# Fitting a nanobody to a myelin P2-like protein

How can a binder grip a surface that mixes oily side chains with charged and polar groups? Covering the oily parts shelters them from water, but any polar group buried along the way needs a new partner. That is the problem at this site on a myelin P2 protein-like protein from sea squirts (Ascidiacea), where a helical stretch lies beside loops.

The target sequence: MASPLFGKWKLEKSDNFDNYMKAVGVNIALRKMGAVVSSTSEISDVGGNKLRINTQSTFKSADVTFPLGEEFEEHTMDGRVTKTTIVWEGNDKLHQVQKWNDGKRICTLDWIYVDGGMDLRLECDGVVCVRHHSKC

The starting binder, a 113-residue nanobody: QVQLVESGGGLVQPGRSLRLSCAASGYDISDAIVAWYRQAPGKQRELVASILSKNFTYYADSVKGRFTISRDNGKNTVYLQMNSLKPEDTAVYYCNVDVQEYWGQGTQVTVSS

Predicted starting complex, target first:
């Protein structure tokens, strides 16, 4: 399957990230650090209706291979353990839903191809953050 | 079992220095967030400094330029060098590791003439 999202993406800037982290419940020490973390994310098709997202950062790294459309357990960089589902919306957007606290807490992450770049749109409790990436 | 032991506190005159240590056992802090907090009597615990990795640190405005956080991964220990101490720095100082609530018992720092 072809998608403009496949490839390596470098984080360039974030809009409203501190407020998003507050909404998630990230403690102040981690939020202060998170504001200055640099990262790259590589999205690839690994066959068998699975994708791989490999994020390397100055804080932590995550290398996750997951089945599309099937719930899996995700250990987030901020320490949550979530029930996560990721699906395509078209060929240029991945829609990720994280649920924790027995489904009482929900965040969404949209990985969106935008002309020449990728926006990661994060939402929790009505608080929206956009993390802008460039192809590298 | 995870244990954090703070040490290095004491009574000092204004303008003097202290170095606090947070020694960890039962948990490898090499890639963990380690933070120093302080709590004065009758006040809420406040973040003083934190260290994410060897190149990333945070300091509260009230201590910036006077305090330095560092770590020695070989000793599984984090330090807080406190210079130019002021009476308002008087508090119990706690270290905290990661978001999973590992705390030490604290070490008292008293700055008084």
């Amino acid at each position: 399957m072809a998608s403009p999202l496949f490839g390596k993406w470098k984080l360039e800037k974030s809009d409203n990230f501190d407020n998003y982290m507050k909404a998630v419940g990230v403690n102040i020490a981690l939020r202060k650090m998170g504001a200055v973390v640099s990262s790259t994310s590589e999205i690839s098709d690994v066959g068998g209706n699975k994708l791989r997202i490999n994020t390397q950062s100055t804080f932590k790294s995550a290398d996750v291979t997951f089945p599309l459309g099937e719930e899996f357990e995700e250990h987030t960089m901020d320490g949550r353990v979530t029930k996560t589902t990721i699906v395509w919306e078209g060929n240029d957007k991945l829609h990720q839903v994280q649920k924790w606290n027995d489904g009482k807490r929900i965040c969404t992450l949209d990985w969106i191809y935008v002309d020449g770049g990728m926006d990661l749109r994060l939402e929790c409790d009505g608080v929206v953050c956009v993390r802008h990436h460039s192809k590298c | 079992q995870v244990q954090l032991v703070e040490s290095g506190g004491g009574l000092v005159q204004p303008g003097r220095s202290l170095r606090l240590s947070c020694a960890a056992s039962g948990y490898d802090i090499s890639d963990a967030i380690v933070a120093w907090y302080r709590q004065a009597p009758g006040k809420q615990r406040e973040l003083v400094a934190s260290i994410l990795s060897k190149n990333f640190t945070y300091y509260a405005d009230s201590v910036k330029g006077r305090f330095t956080i560092s770590r020695d991964n070989g000793k599984n220990t984090v330090y807080l060098q406190m210079n130019s101490l002021k009476p308002e720095d008087t508090a119990v100082y706690y270290c905290n590791v990661d978001v999973q609530e590992y705390w030490g018992q604290g070490t008292q720092v008293t700055v008084s003439s």

Residues are numbered sequentially along each chain, not by an antibody scheme. Every structure and binding effect here is computed by a model, and none is measured. Each round mutates the best design so far, called the parent.

## Position 52 in CDR2

What happens with L52→P, when the starting binder has no reliable placement and L52 therefore has no known contacts? The variant is predicted to bind worse, and the parent stays. It too lacks a settled pose, so contacts cannot explain the result, though proline may constrain the loop unfavorably.

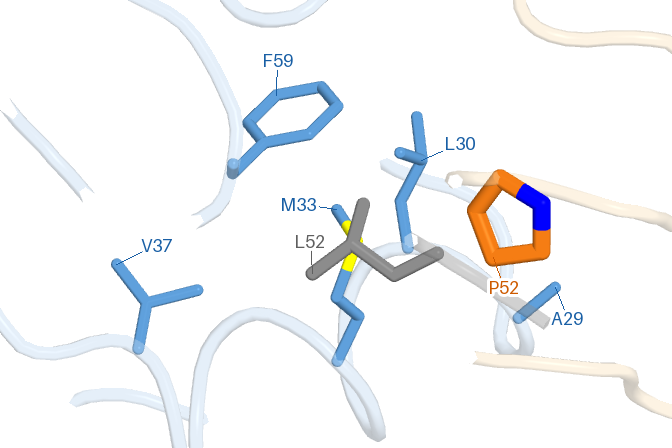
L52→P near target A29, L30, M33, V37 and F59, with the old side chain gray, the new one orange and target residues blue. Only one of the repeated predictions is pictured each time, with dashes for its possible hydrogen bonds; the text counts only contacts that most of the models share.

How does L52→Y fare, starting from the same unplaced leucine? It is predicted to bind far better and becomes the parent. The binder now takes a defined position, with Y52 resting against target F59 and K60. A broad aromatic ring plausibly suits both the phenylalanine and the hydrocarbon stem of the lysine.

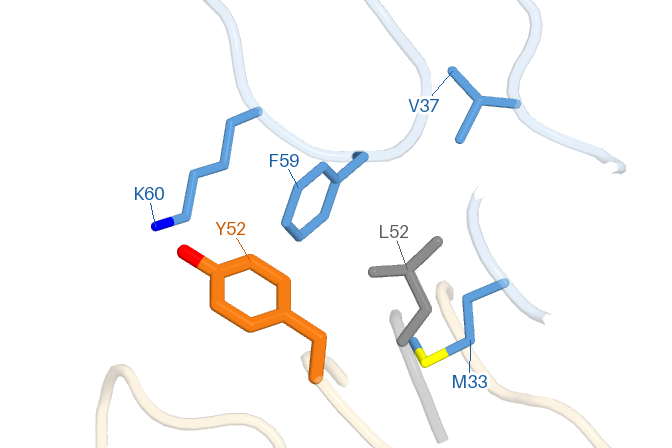
L52→Y near target M33, V37, F59 and K60.

What does Y52→S do to a position that lies against target F59 and K60? It comes out far behind in the prediction, so tyrosine stays. The model can no longer place the binder with confidence. Serine keeps a hydroxyl but has no ring, which suggests that a hydroxyl alone is not enough.

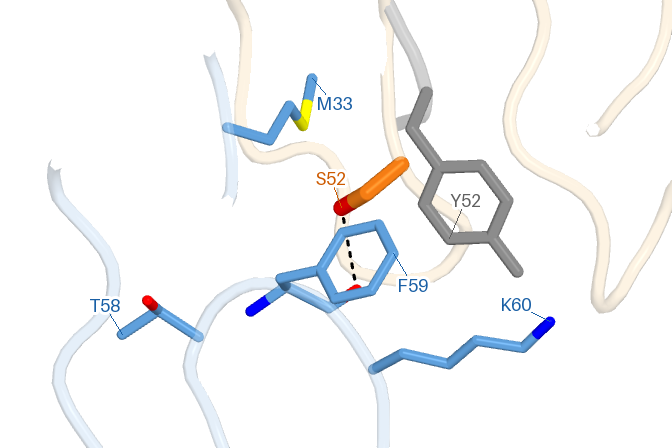
Y52→S near target M33, T58, F59 and K60.

## CDR1, CDR2 and the target helix

What follows from D31→Y + S50→V, given that D31 in CDR1 grazes target K60 and S50 in CDR2 grazes target A29 and M33? The pair is predicted to bind more weakly and is dropped. V50 sits more fully against A29 and M33, while Y31 finds no lasting partner. Removing a negative charge near a lysine may cost something, but the two effects cannot be separated here.

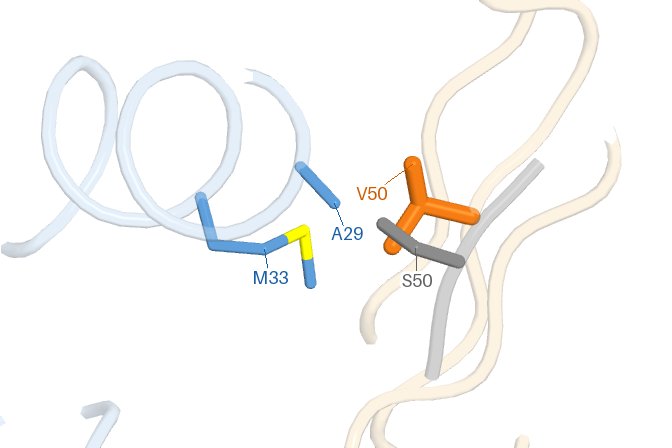
S50→V beside target A29 and M33.

Now take I33→V + Q100→P: how does the binder respond when I33 in CDR1 contacts target L30, M33 and F59, and Q100 in CDR3 makes no consistent contact? The variant comes out ahead in the prediction, and both mutations carry forward.

V33 touches target A29, M33 and F59, while P100 stays out of contact. Binder D31 gains a salt bridge to target K60, and binder S50 now nestles against target A29 and hydrogen-bonds to its backbone. Valine, one carbon smaller than isoleucine, may let the surfaces settle together, although the proline could also contribute.

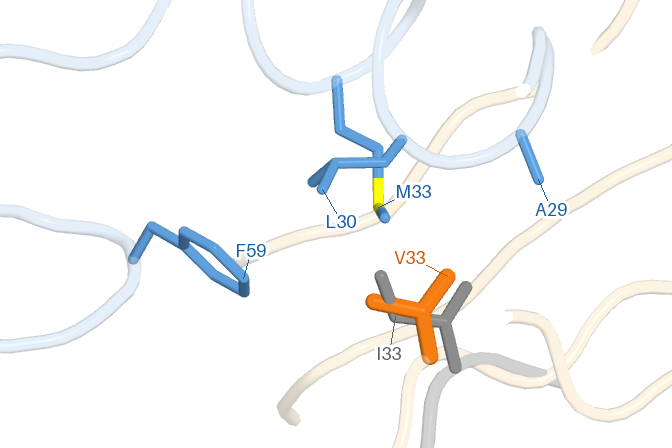
I33→V among target A29, L30, M33 and F59.

What is the effect of S50→W, where serine bonds to the backbone of target A29 and touches A29 and M33? It is predicted to be very damaging, and the parent stands. No dependable pose remains. Tryptophan's double ring probably cannot fit where serine lies so close to the helix.

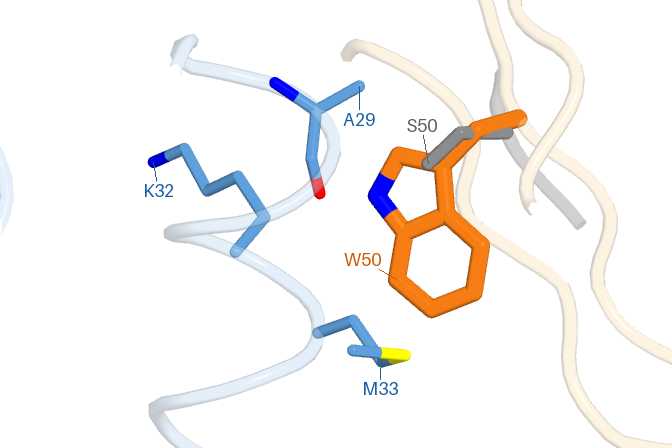
S50→W near target A29, K32 and M33.

How about V34→M + F56→M, when V34 in CDR1 has no regular target contact and F56 in CDR2 covers target M33, V37 and F59? Together they are predicted to be advantageous, and this becomes the parent.

M56 covers the same three residues, and M34 stays clear of the target. Binder V33 adds contact with target L30, and binder Y52 gains a hydrogen bond to the backbone of target F59. Flexible methionine may fit this oily patch better than a rigid ring, or M34 may adjust the nanobody from within. Neither can be credited alone.

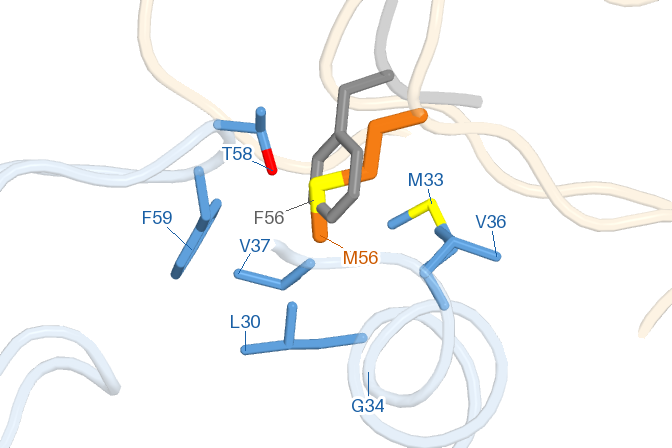
F56→M with nearby target residues, including M33, V37 and F59.

Where does V33→I + S53→N lead, with V33 touching target A29, L30, M33 and F59, and S53 in CDR2 lacking a steady partner? The variant is predicted to bind worse and is set aside.

I33 no longer touches target A29, and N53 makes no lasting contact. Binder S50 loses target M33, and Y52 loses its backbone hydrogen bond. This fits the idea that isoleucine is a little too bulky, but asparagine may share the responsibility.

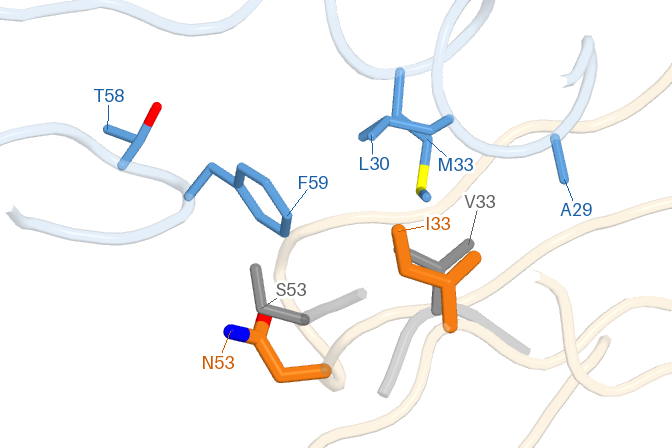
V33→I + S53→N near target A29, L30, M33, T58 and F59.

## CDR2 between the helix and the F59 loop

Binder Y52 lies on target F59 and K60 and bonds to the F59 backbone, while binder Y58 leans on target K32, so what comes of Y52→F + Y58→S? The pair is predicted to bind far more weakly, and both tyrosines stay. The binder has no convincing placement. One mutation removes a hydroxyl and the other a ring, so this round cannot tell whether phenylalanine alone would serve at 52.

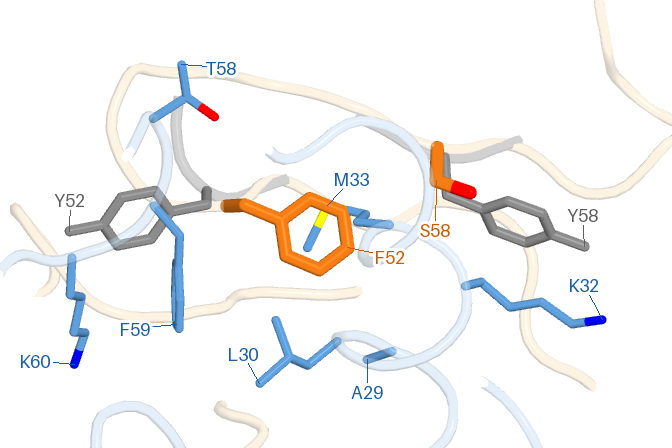
Y52→F + Y58→S overlaid on the parent's pose, near target K32, M33, F59 and K60.

What does S50→V do by itself, replacing a serine that touches target A29 and M33 and bonds to the A29 backbone? It comes out behind in the prediction, so serine remains.

V50 touches only A29, without the hydrogen bond. Binder Y52 gains contact with A29 and bonds to the backbones of target A29 and M33, but D31 loses its salt bridge and binder V33 loses those same two helix residues. Valine's branch and missing hydroxyl seem to shift the fit, and the new bonds apparently do not compensate.

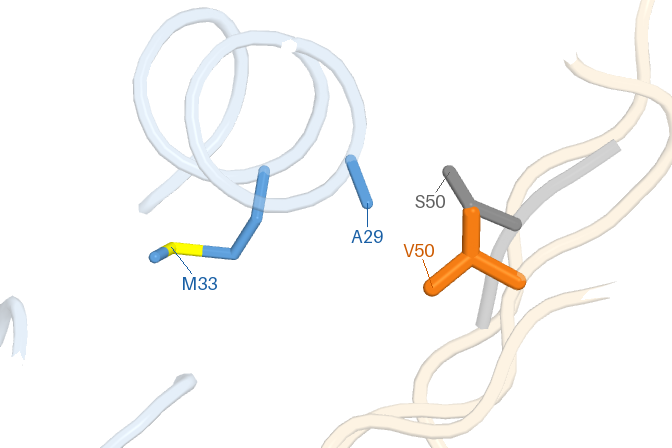
S50→V beside target A29 and M33.

How does Y52→K change things, where tyrosine holds target F59 and K60 and bonds to the F59 backbone? The variant is predicted to bind much worse and is not kept.

K52 touches target M33 and F59, but the K60 contact and the hydrogen bond are gone. So are the D31 salt bridge, binder V33's contact with target L30 and binder S50's with target M33. Lysine lacks a flat ring, and its positive charge may also be unwelcome near K60.

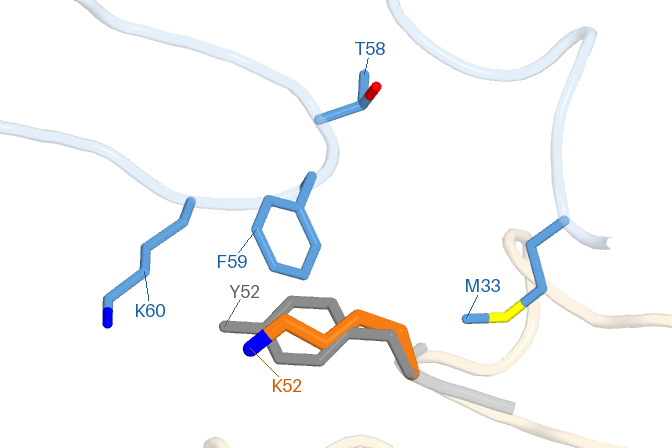
Y52→K near target M33, T58, F59 and K60.

And Y52→N, exchanging that same tyrosine on target F59 and K60 for a small amide? The prediction puts it far behind, leaving the parent unchanged.

N52 touches target M33 and bonds to the backbones of target T58 and F59. Binder K54 gains a bond to the target S57 backbone, and M56 reaches target V36. However, the D31 salt bridge disappears, along with V33's contact and S50's bond to target A29. Hydrogen bonds at 52 seem a poor substitute for aromatic packing.

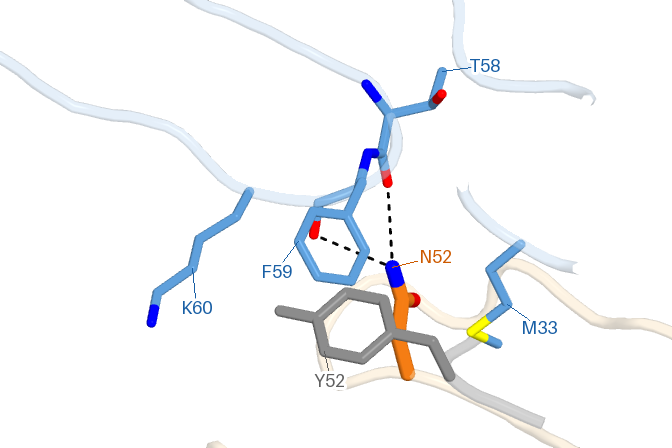
Y52→N near target M33, T58, F59 and K60.

What happens with Y58→K, at the binder position that rests on target K32? It is predicted to be strongly damaging, so Y58 stays. The nanobody adopts a different pose, with K58 touching target F59 and bonding to the backbone of target T58. Losing a ring against K32 and bringing like charges together could both disfavor the parent's arrangement.

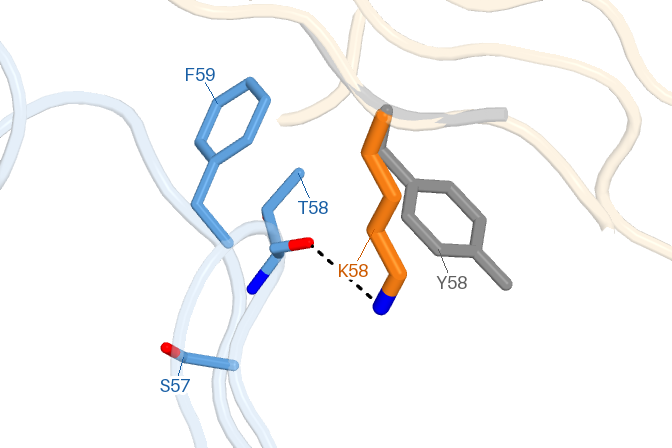
Y58→K near target S57, T58 and F59, with the parent overlaid on the variant's pose.

How does S53→D fare, given that S53 has no consistent contact with the target? It is predicted to be tolerated, with essentially no change, and the parent is retained. D53 just brushes target T58, while binder V33 loses target L30 and Y52 loses its backbone bond. Position 53 appears peripheral, and those two contacts may not be decisive by themselves.

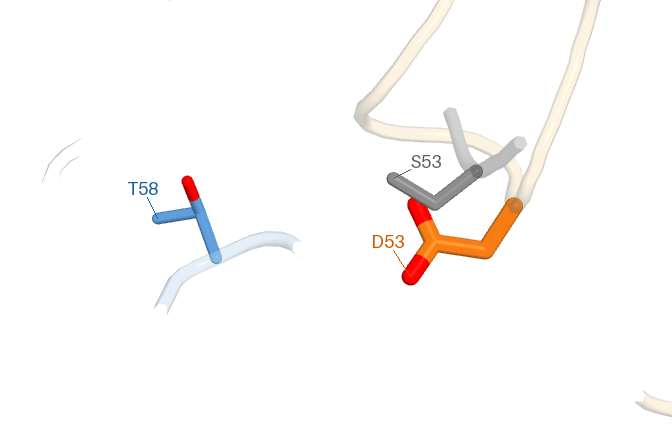
S53→D beside target T58.

What does Y52→S do in the present parent, where tyrosine bonds to the target F59 backbone as well as covering F59 and K60? It is predicted to bind far worse and is discarded.

This time there is a pose, with S52 touching target M33 and F59. Binder K54 moves onto F59 and bonds to target S61 and the S57 backbone. Yet the D31 salt bridge breaks, and binder V33 loses target A29 and L30. The tyrosine probably helps position its neighbors in addition to making its own contacts.

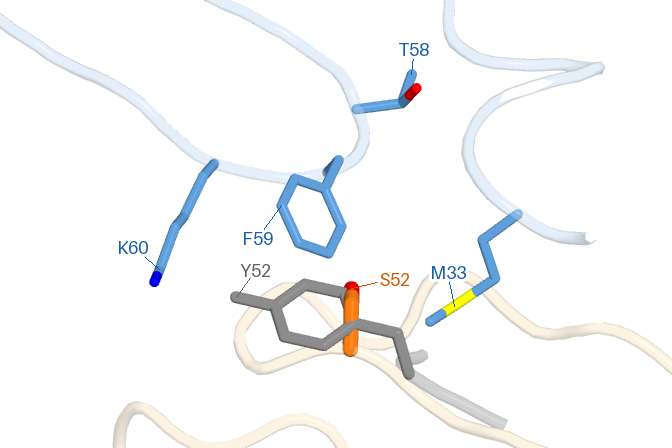
Y52→S near target M33, T58, F59 and K60.

## The whole interface

The best design carries I33→V + V34→M + L52→Y + F56→M + Q100→P. It is predicted to bind far better than the start, with a confidently modelled interface.

Its sequence: QVQLVESGGGLVQPGRSLRLSCAASGYDISDAVMAWYRQAPGKQRELVASIYSKNMTYYADSVKGRFTISRDNGKNTVYLQMNSLKPEDTAVYYCNVDVPEYWGQGTQVTVSS

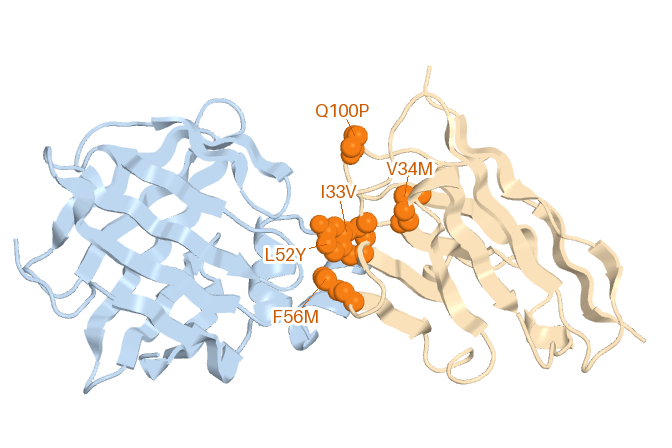
The final complex, with the target pale blue, the binder pale orange and side chains that differ from the start as orange spheres.

What does this target want from a binder? The predictions favor tyrosine at binder position 52, against target F59 and K60, with proline, leucine, serine, asparagine and lysine all trailing it. They favor a small serine at 50, bonded to the target A29 backbone, and tyrosine at 58 against target K32.

They also support a compact valine at 33 and a methionine at 56 around target M33 and F59, and an aspartate at 31 paired with target K60, although these positions only ever change alongside others. Three untested binder residues complete the modelled interface: framework Y37 and L47 cover target I28, with L47 also on A29, and D98 in CDR3 touches A29 and hydrogen-bonds to target N27.

The predictions argue against extra bulk at 50, lysine at 52 or 58, and trading aromatic packing for additional hydrogen bonds.